Tuning a minibinder against a DUF5666 domain

The starting design is a 64-residue minibinder built from beta strands, lying against the strands of a DUF5666 domain-containing protein from Actinomycetes.

Target: MRSTTALATLAIATGLPLAAAAAPAHAETTTEREKGVLVECAGTWRTRPVTVSVYEHRTYGNEVLVAIGAEDQEDFWISQPDGRIVRRGELQQEGTLGGRKVVLAGTVVRVGDPVEVHDEFDDAGQHVVVDGVHKPLAADLVLTWRKRNALLDCSNAFRFDLTVTKTDIE

Starting design: MKFKPEEKIYIPVDPEVDGKKKYRIEITRLVDEDDPDKVLLKIKVYYEEDGEESVIERYYYFKK

This is the structural model for those sequences.
């Protein structure tokens, strides 16, 4: 019984489990280079509003979305084509909407000067920083459905080359 | 009906080219746990003017 040994043993056992449970949160940071194309268009097919979204992402894949009608009554078509959607200044995509063929086609060309972009926010338990360049595009696209055309206003169109950094928040 | 998240993509939109708003497009793909051919696509569009943020969300459930 000699002594201080019993006291030291109790103090050590009490302290170690709490310290291990308080191991630093893994504030892990990941960085990825992300490249692609964004084109967003609006128009009218007969009397119905049209929304077109083209998302080409070299890493995470593609979406082409065509929606016709008011938001609560939309007919829509989505596809996830492989590879490049915009090639050699052109876009040609075909699908089925309401059992009938739908075609999205036209030209997509580089215009103007590259623009630097920056965004920073918290989301889903991470701090996100997006830095890079947008290279503006002029997109002149036509939607054809049921043998009628809709001319589209593509006011938001660019190539993007981004560095995306995500850091876990403790 | 349950979904597994797969990817979340953030694409800033250049407000200086637009001349009006700074905003971000967030694309989230989720796979139906009961049907791997089905995807829920969530598209959030964030708008910001004078420090005020608004968000428009669109959801599309479809077969790959």
């Amino acid at each position: 019984m000699r002594s201080t040994t019993a006291l030291a043993t109790l103090a050590i056992a009490t302290g170690l489990p709490l310290a291990a449970a308080a191991a630093p949160a893994h504030a892990e940071t990941t960085t990825e280079r992300e490249k692609g194309v964004l084109v967003e268009c609006a128009g009218t097919w007969r009397t119905r509003p049209v929304t077109v979204s083209v998302y080409e992402h070299r890493t995470y894949g593609n979406e082409v979305l065509v929606a016709i009608g008011a938001e609560d009554q939309e007919d829509f078509w989505i596809s996830q084509p492989d590879g490049r959607i915009v090639r050699r200044g052109e876009l040609q995509q075909e699908g089925t909407l309401g059992g009938r063929k739908v075609v999205l086609a036209g030209t997509v060309v580089r215009v103007g000067d590259p623009v630097e972009v920056h965004d920073e926010f918290d989301d889903a338990g991470q701090h996100v920083v997006v830095d890079g360049v947008h290279k503006p595009l002029a997109a002149d696209l036509v939607l054809t459905w049921r043998k009628r055309n809709a001319l589209l206003d593509c006011s938001n169109a660019f190539r993007f080359d981004l560095t995306v950094t995500k850091t876990d928040i403790e | 009906m349950k979904f597994k998240p797969e990817e979340k993509i953030y694409i800033p939109v250049d407000p200086e080219v637009d001349g009006k708003k700074k905003y971000r497009i967030e694309i989230t793909r989720l796979v139906d746990e009961d049907d791997p051919d089905k995807v829920l696509l969530k598209i959030k569009v964030y708008y910001e003017e004078d420090g005020e943020e608004s968000v428009i969300e669109r959801y599309y459930y479809f077969k790959k």

The binder's first strand, including Ile9, Tyr10, Ile11 and Pro12, runs along a largely hydrophobic stretch of the target. Binder Arg24 and Arg29 pair with target Asp119 and Glu63, while binder Tyr60 and Phe62 rest near target Ile78. All structures and binding effects here are computed predictions, and none has been measured.

Each design changes the binder and is compared with the best design so far.

Problem: If I introduce R24W/I27T, does predicted binding go down?

Solution: Yes, it drops sharply, and no reliable bound pose emerges. On the third strand, Arg24 makes a salt bridge to target Asp119 and lies against Phe121, while Ile27 touches target Tyr55. Tryptophan has no charge and threonine is less hydrophobic, so either change could be responsible.

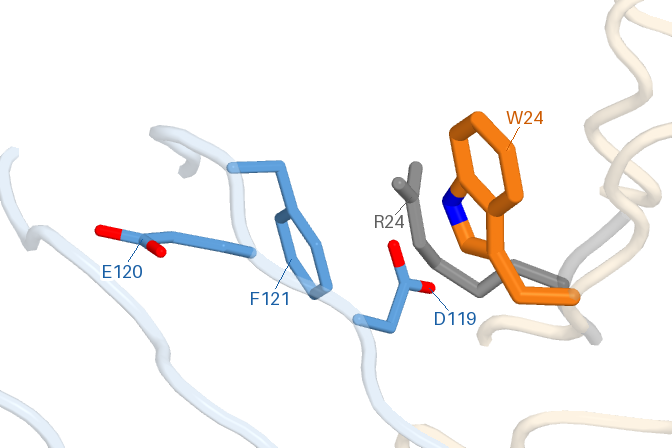
R24W overlaid on the earlier pose near target Asp119 and Phe121, with the old side chain gray, the new one orange and target residues blue. Only one of the repeated predictions is pictured each time, with dashes for its possible hydrogen bonds; only those that persist from model to model count as bonds in the text.

Problem: Does I11T/R58K make the modelled association less stable?

Solution: Yes, far less stable, with no convincing placement on the target. Ile11 nestles among target Leu38, Phe158 and Phe160, whereas Arg58, on the fifth strand, has no lasting contact. A polar hydroxyl in that oily pocket is the likelier culprit, though it is not tested alone.

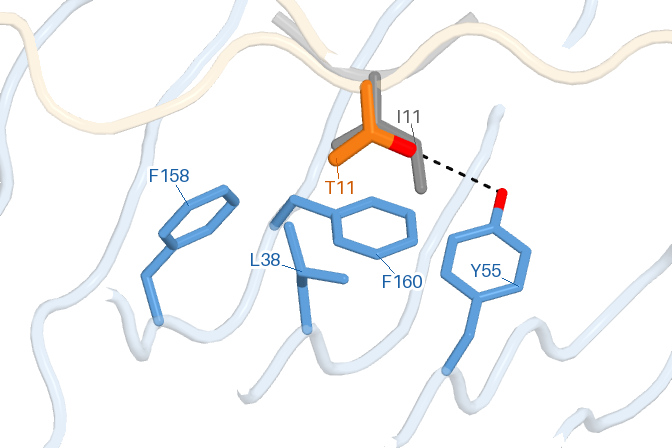
I11T beside target Leu38, Phe158 and Phe160.

Problem: Would R29K be expected to raise or lower binding?

Solution: Lower it, by a lot. Arg29, on the third strand, pairs with target Glu63, packs against it and hydrogen bonds to the backbone of target Tyr60 and Gly61. Lysine keeps only the salt bridge. Charge alone seems insufficient here: arginine's broad guanidinium group can serve several partners at once.

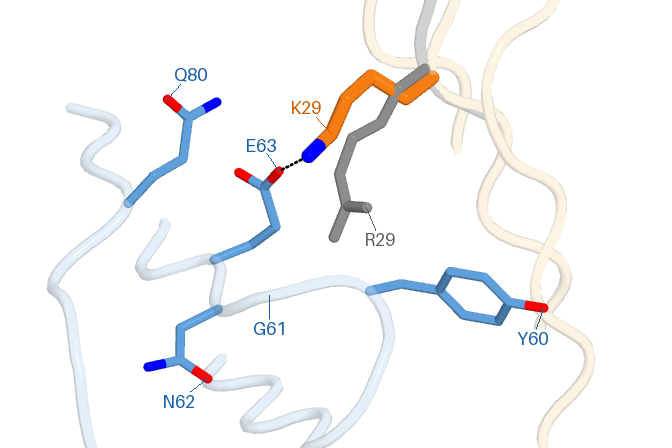
R29K with target Tyr60, Gly61 and Glu63.

Problem: How would predicted binding shift if the binder took on E7N?

Solution: It would probably strengthen. Old and new side chains both lean on target Tyr60 from the first strand, so the contacts don't explain the gain. Shedding a negative charge may help against this acidic target. E7N is carried forward.

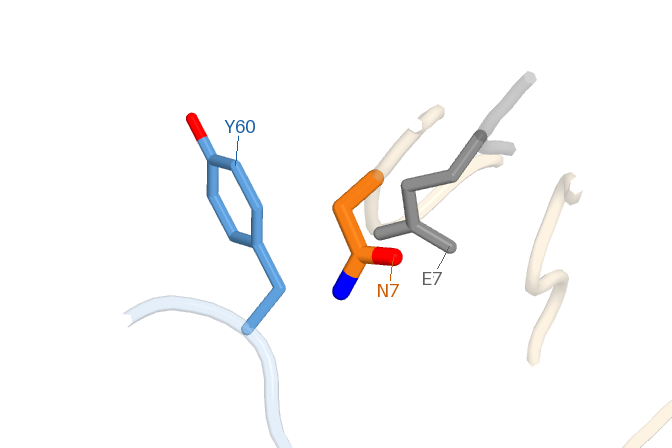
E7N next to target Tyr60.

Problem: If I add P15A/L30Y, does computed binding fall?

Solution: No, it goes up. Ala15, on the second strand, grazes target Asn156, where proline made no steady contact. Position 30 stays off the interface with either side chain. Replacing proline may relax the strand, but the credit cannot be divided. Both changes join the best design so far.

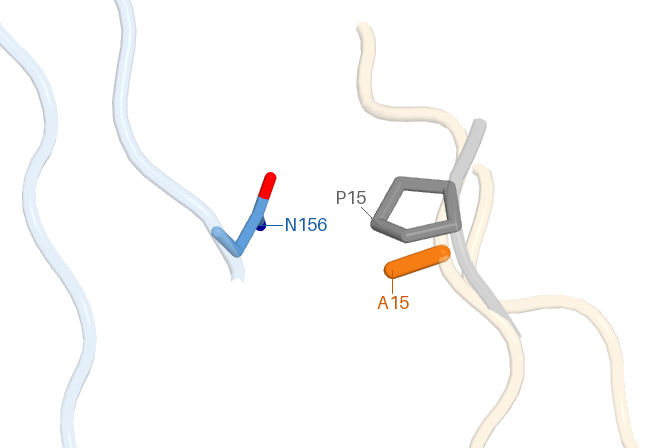
P15A near target Asn156.

Problem: Is K21H/R58K predicted to destabilize the complex?

Solution: No, stability is about the same. Position 21 has no steady target contact either way. Arg58 now pairs with target Glu71 and Glu74, and lysine retains the Glu74 bridge, which may be enough. Binder Tyr60 also slips off target Ile78. The changes are set aside.

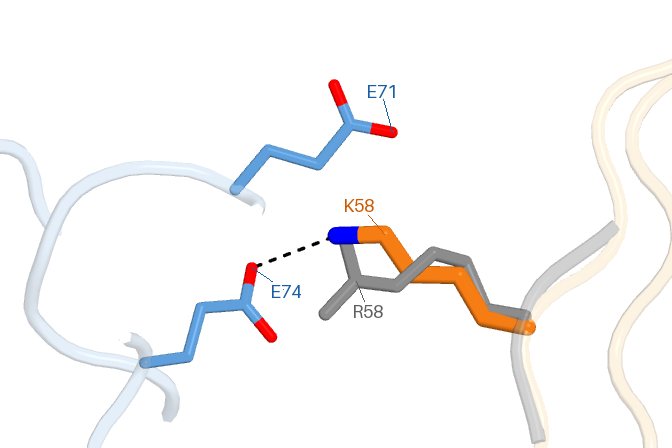
R58K with target Glu71 and Glu74.

Problem: Should we expect R24I/R29H to raise or lower binding?

Solution: Lower it, and steeply. Ile24 touches target Asp119 and Phe121 but cannot form a salt bridge. His29 only brushes target Glu63 and Gln80, giving up arginine's salt bridge and backbone hydrogen bonds. Binder Lys8 gains a backbone hydrogen bond to target Lys166, apparently too little to compensate.

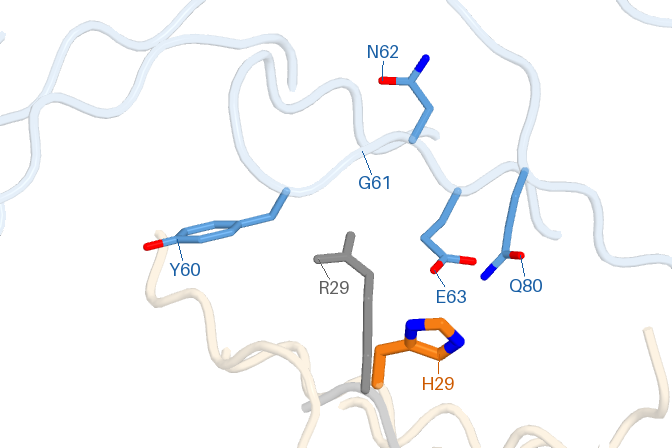
R29H among target Tyr60, Gly61, Glu63 and Gln80.

Problem: What would Y10F do to modelled binding?

Solution: It would probably not shift. Phenylalanine still covers target Phe121, Asp123 and Val128, losing the hydrogen bond to Asp123 and the contact with Lys166. That suggests the hydroxyl is dispensable. With no gain, Tyr10 stays.

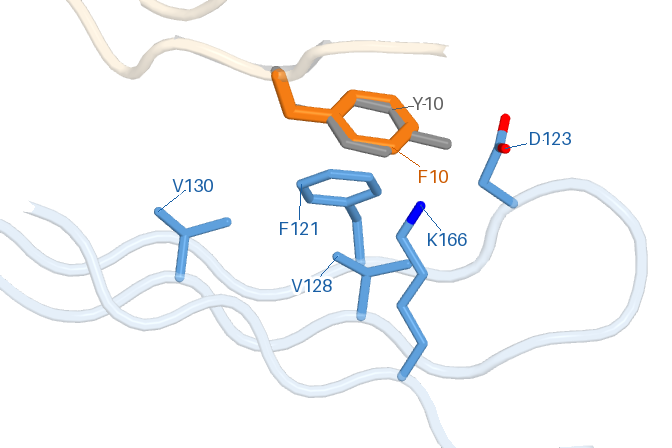
Y10F against target Phe121, Asp123, Val128 and Lys166.

Problem: If I make F3Y/V45R, does predicted binding decline?

Solution: No, it holds steady. Position 3 remains away from the target. On the fourth strand, where valine had no steady partner, Arg45 reaches target Glu40 with a salt bridge and hydrogen bonds to Ser53 and Tyr55. Binder Pro12, Ala15 and Ile25 also gain packing. These contacts don't explain the flat result, and the pair is not kept.

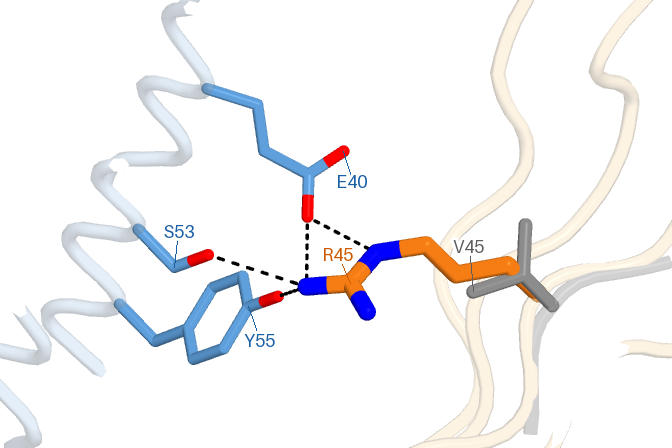
V45R with target Glu40, Ser53 and Tyr55.

Problem: Does D37N/R58K make the computed association less stable?

Solution: No, it is much the same. Position 37 sits in a loop without steady target contact. Lys58 lies against target Glu71 and pairs with Glu74, losing only the Glu71 salt bridge. This acidic patch seems to accept either positive side chain. Neither change is adopted.

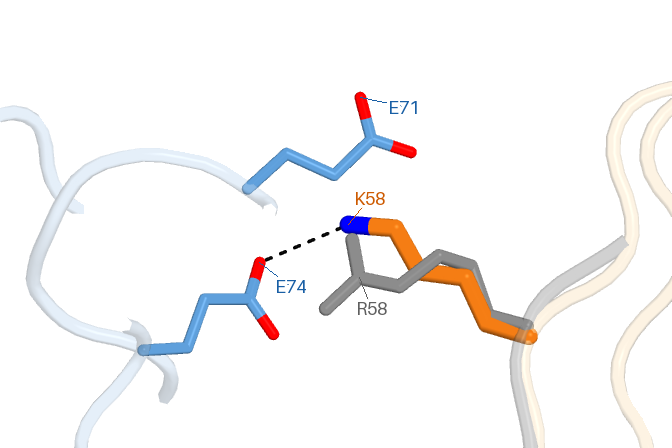
R58K beside target Glu71 and Glu74.

Problem: Would Y10D/V13K be expected to raise or lower binding?

Solution: Lower it heavily, leaving no dependable pose. Aspartate removes the ring that covers target Phe121 and Val128 and brings a negative charge toward Asp123. Lysine puts a charge where Val13, in the following loop, meets target Phe158. Either mismatch could be to blame.

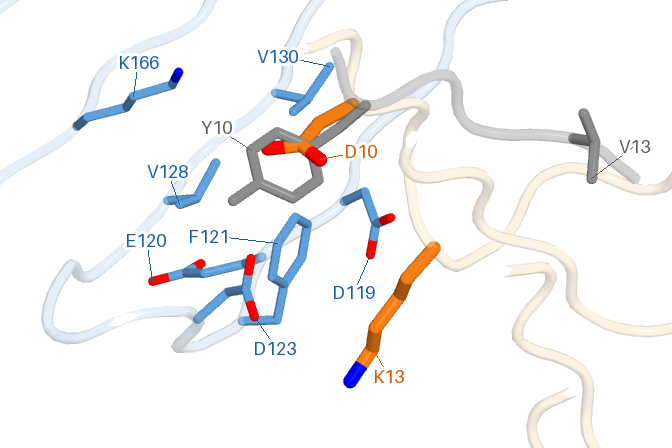
Y10D/V13K overlaid on the earlier pose, near target Phe121, Asp123 and Val128.

Problem: How would predicted binding respond to Y10L?

Solution: It would likely weaken. Leucine keeps target Phe121 but loses Asp123, Val128 and Lys166. Farther away, binder Arg29 loses its hydrogen bond to target Gly61 and its packing on Glu63. Since phenylalanine is tolerated, position 10 seems to need a broad aromatic ring as well as hydrophobicity.

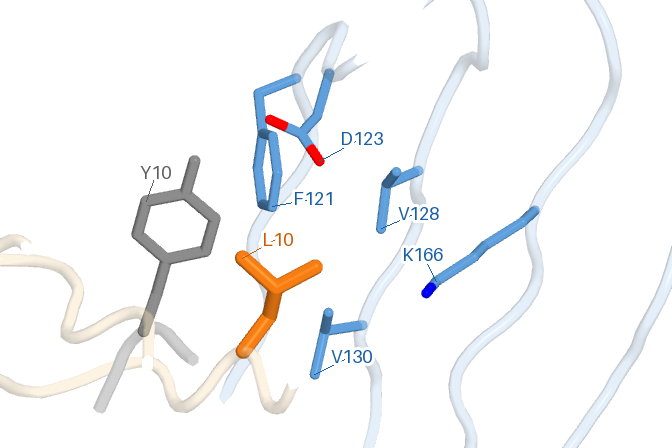
Y10L with target Phe121, Asp123 and Val128.

Problem: If I introduce K8E/P12R, does modelled binding go down?

Solution: Yes, it plunges, and the binder finds no well-defined position. Lys8 pairs with target Asp123, which glutamate would tend to repel. Compact Pro12 fits against target Asp119 and Val130, where arginine may be too bulky. The two effects cannot be separated.

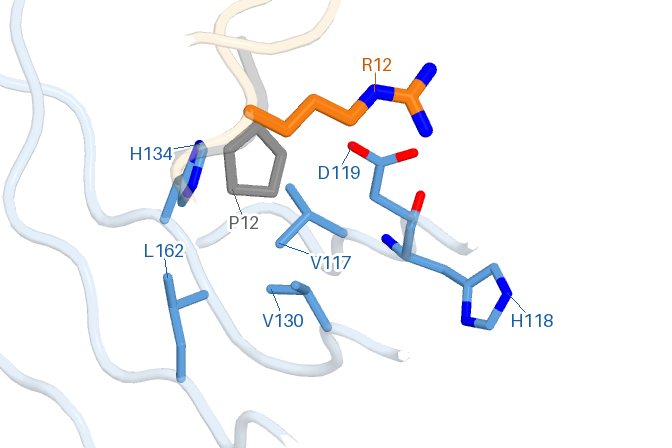
P12R overlaid on the earlier pose, near target Asp119, Val130 and His134.

Problem: Does Y10K/L41I make the predicted complex less stable?

Solution: Yes, much less, without a trustworthy pose. Lysine might pair with target Asp123, but it lacks a ring to cover Phe121 and Val128. That fits the other results at position 10, although reshaping Leu41, which touches target Glu63 from the fourth strand, may contribute.

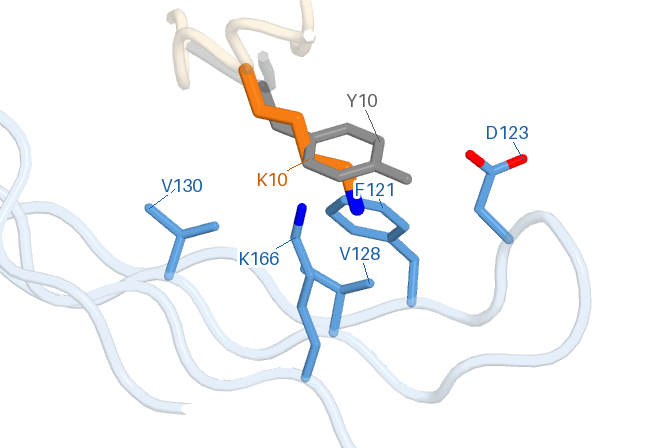
Y10K overlaid on the earlier pose, near target Phe121, Asp123 and Val128.

Problem: Is A15Y/R58K expected to raise or lower binding?

Solution: Neither; it would likely leave binding unchanged. Tyr15 rests on target Glu40 and Asn156, going beyond alanine's light touch, and Lys58 holds Glu74 but not Glu71. Binder Pro12, Ile25 and Tyr60 gain contacts, while binder Lys22 loses a salt bridge to target Glu40. Gains and losses may cancel, and the pair is left behind.

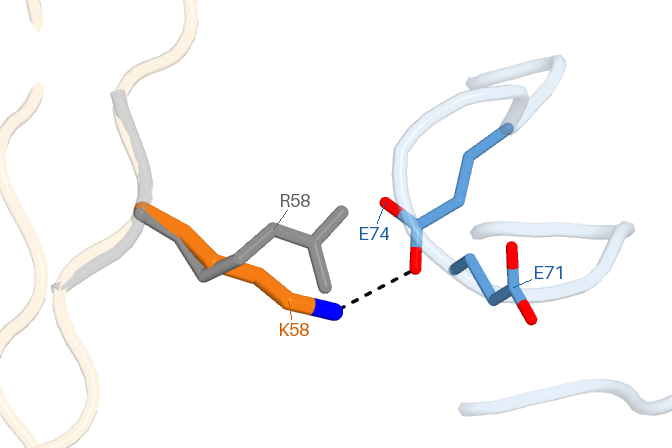
R58K near target Glu71 and Glu74.

Problem: How would computed binding shift with I43Y/Y61L?

Solution: It would likely weaken. Ile43 skims target Tyr55 and Leu65, and tyrosine settles on Leu65. Position 61 only grazes target Phe76 either way. Binder Ile9, Ile11 and Pro12 gain packing, but Ile9 leaves target His57, and Arg29 loses its Gly61 hydrogen bond and Glu63 packing. The bulkier residue at 43 may nudge the interface, though it is not isolated.

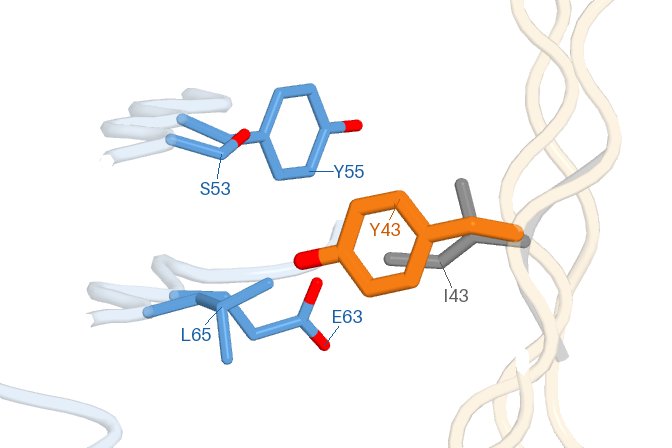
I43Y with target Tyr55 and Leu65.

Problem: If I try R24L/R29H, does predicted binding go down?

Solution: Yes, it drops a long way. Leu24 keeps target Phe121 but loses the Asp119 salt bridge. His29 touches target Tyr60 and hydrogen bonds to Glu63, yet makes neither the salt bridge nor the backbone bonds. Packing appears a poor substitute for the arginines' polar contacts.

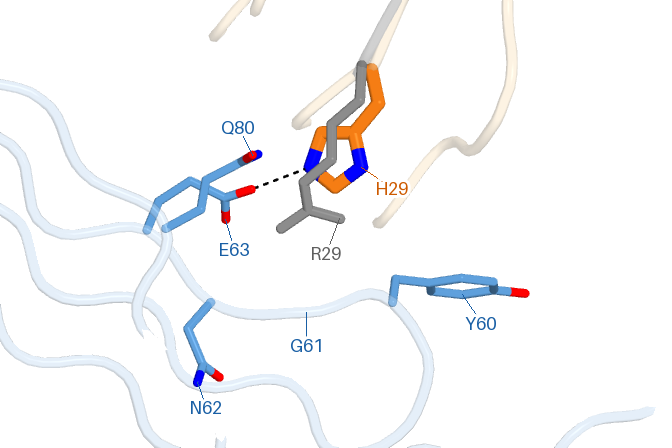
R29H beside target Tyr60, Gly61 and Glu63.

Problem: Does V39K/V45R make the modelled association less stable?

Solution: No, it becomes more stable. Arg45 again engages target Glu40, Ser53 and Tyr55, while Lys39, like valine, just brushes target Gln80. Binder Pro12, Val13 and Ala15 gain packing on target His134, Asn156 and Ser155, respectively. V45R brought no gain alongside F3Y, so the credit goes to this pair, perhaps through its added positive charge. Both changes are carried forward.

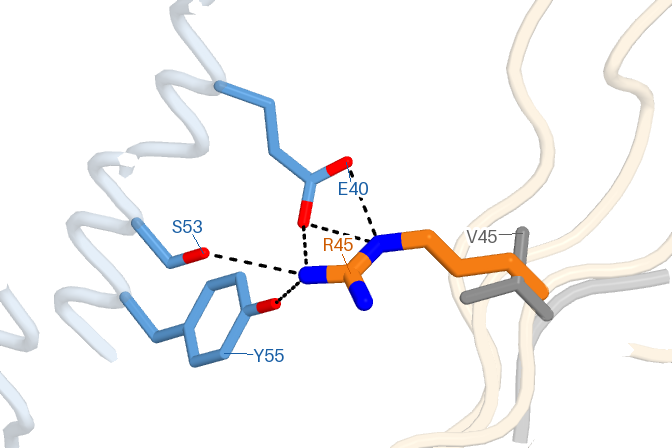
V45R near target Glu40, Ser53 and Tyr55.

Problem: Would R29Q/Y61W be expected to raise or lower binding?

Solution: Lower it, most likely. Gln29 hydrogen bonds to target Glu63 but loses the salt bridge, the Gly61 backbone bond and the Tyr60 packing. Trp61 merely grazes target Phe76, as tyrosine does. Binder Ile9 gains packing, while Ile25, Ile43 and Arg45 lose contacts. Removing Arg29 is the likelier cause, given the earlier results there.

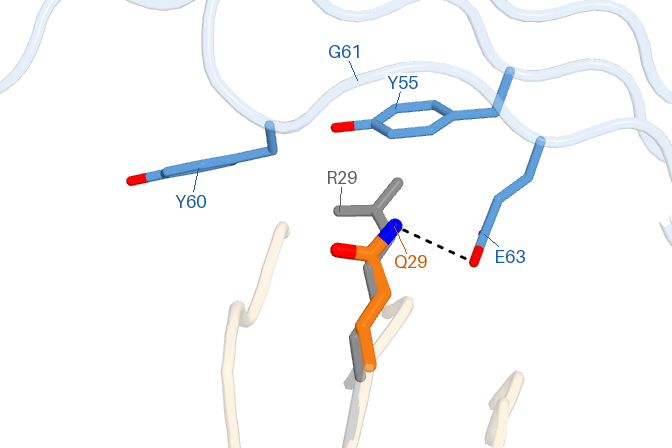
R29Q with target Tyr60, Gly61 and Glu63.

The best design overall carries E7N/P15A/L30Y/V39K/V45R. It is predicted to bind far better than the starting design, and its modelled interface is well defined.

Final design: MKFKPENKIYIPVDAEVDGKKKYRIEITRYVDEDDPDKKLLKIKRYYEEDGEESVIERYYYFKK

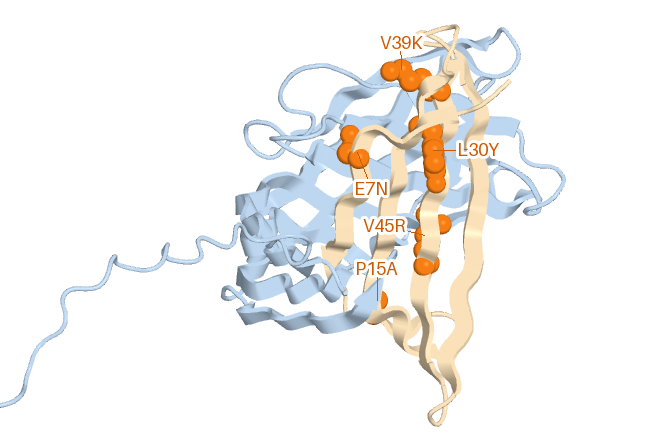
The final complex, with the target pale blue, the binder pale orange and side chains that differ from the start as orange spheres.

So what does this target want? The predictions favor an aromatic ring at binder position 10, over target Phe121 and Val128, and arginine at 29, meeting target Glu63 and the nearby backbone. Single changes support both. Paired changes also suggest keeping hydrophobic Ile11 against target Leu38, Phe158 and Phe160, compact Pro12 and Val13 beside it, and Lys8 and Arg24 opposite target Asp123 and Asp119.

Around that core, the predictions favor asparagine over glutamate at 7, Ala15 together with Tyr30, and Lys39 together with Arg45, which reaches target Glu40. Position 58 appears to accept arginine or lysine. They argue against replacing Arg29, even with lysine, against losing the ring at 10, and against putting polar or charged side chains on the hydrophobic stretch from 10 to 13.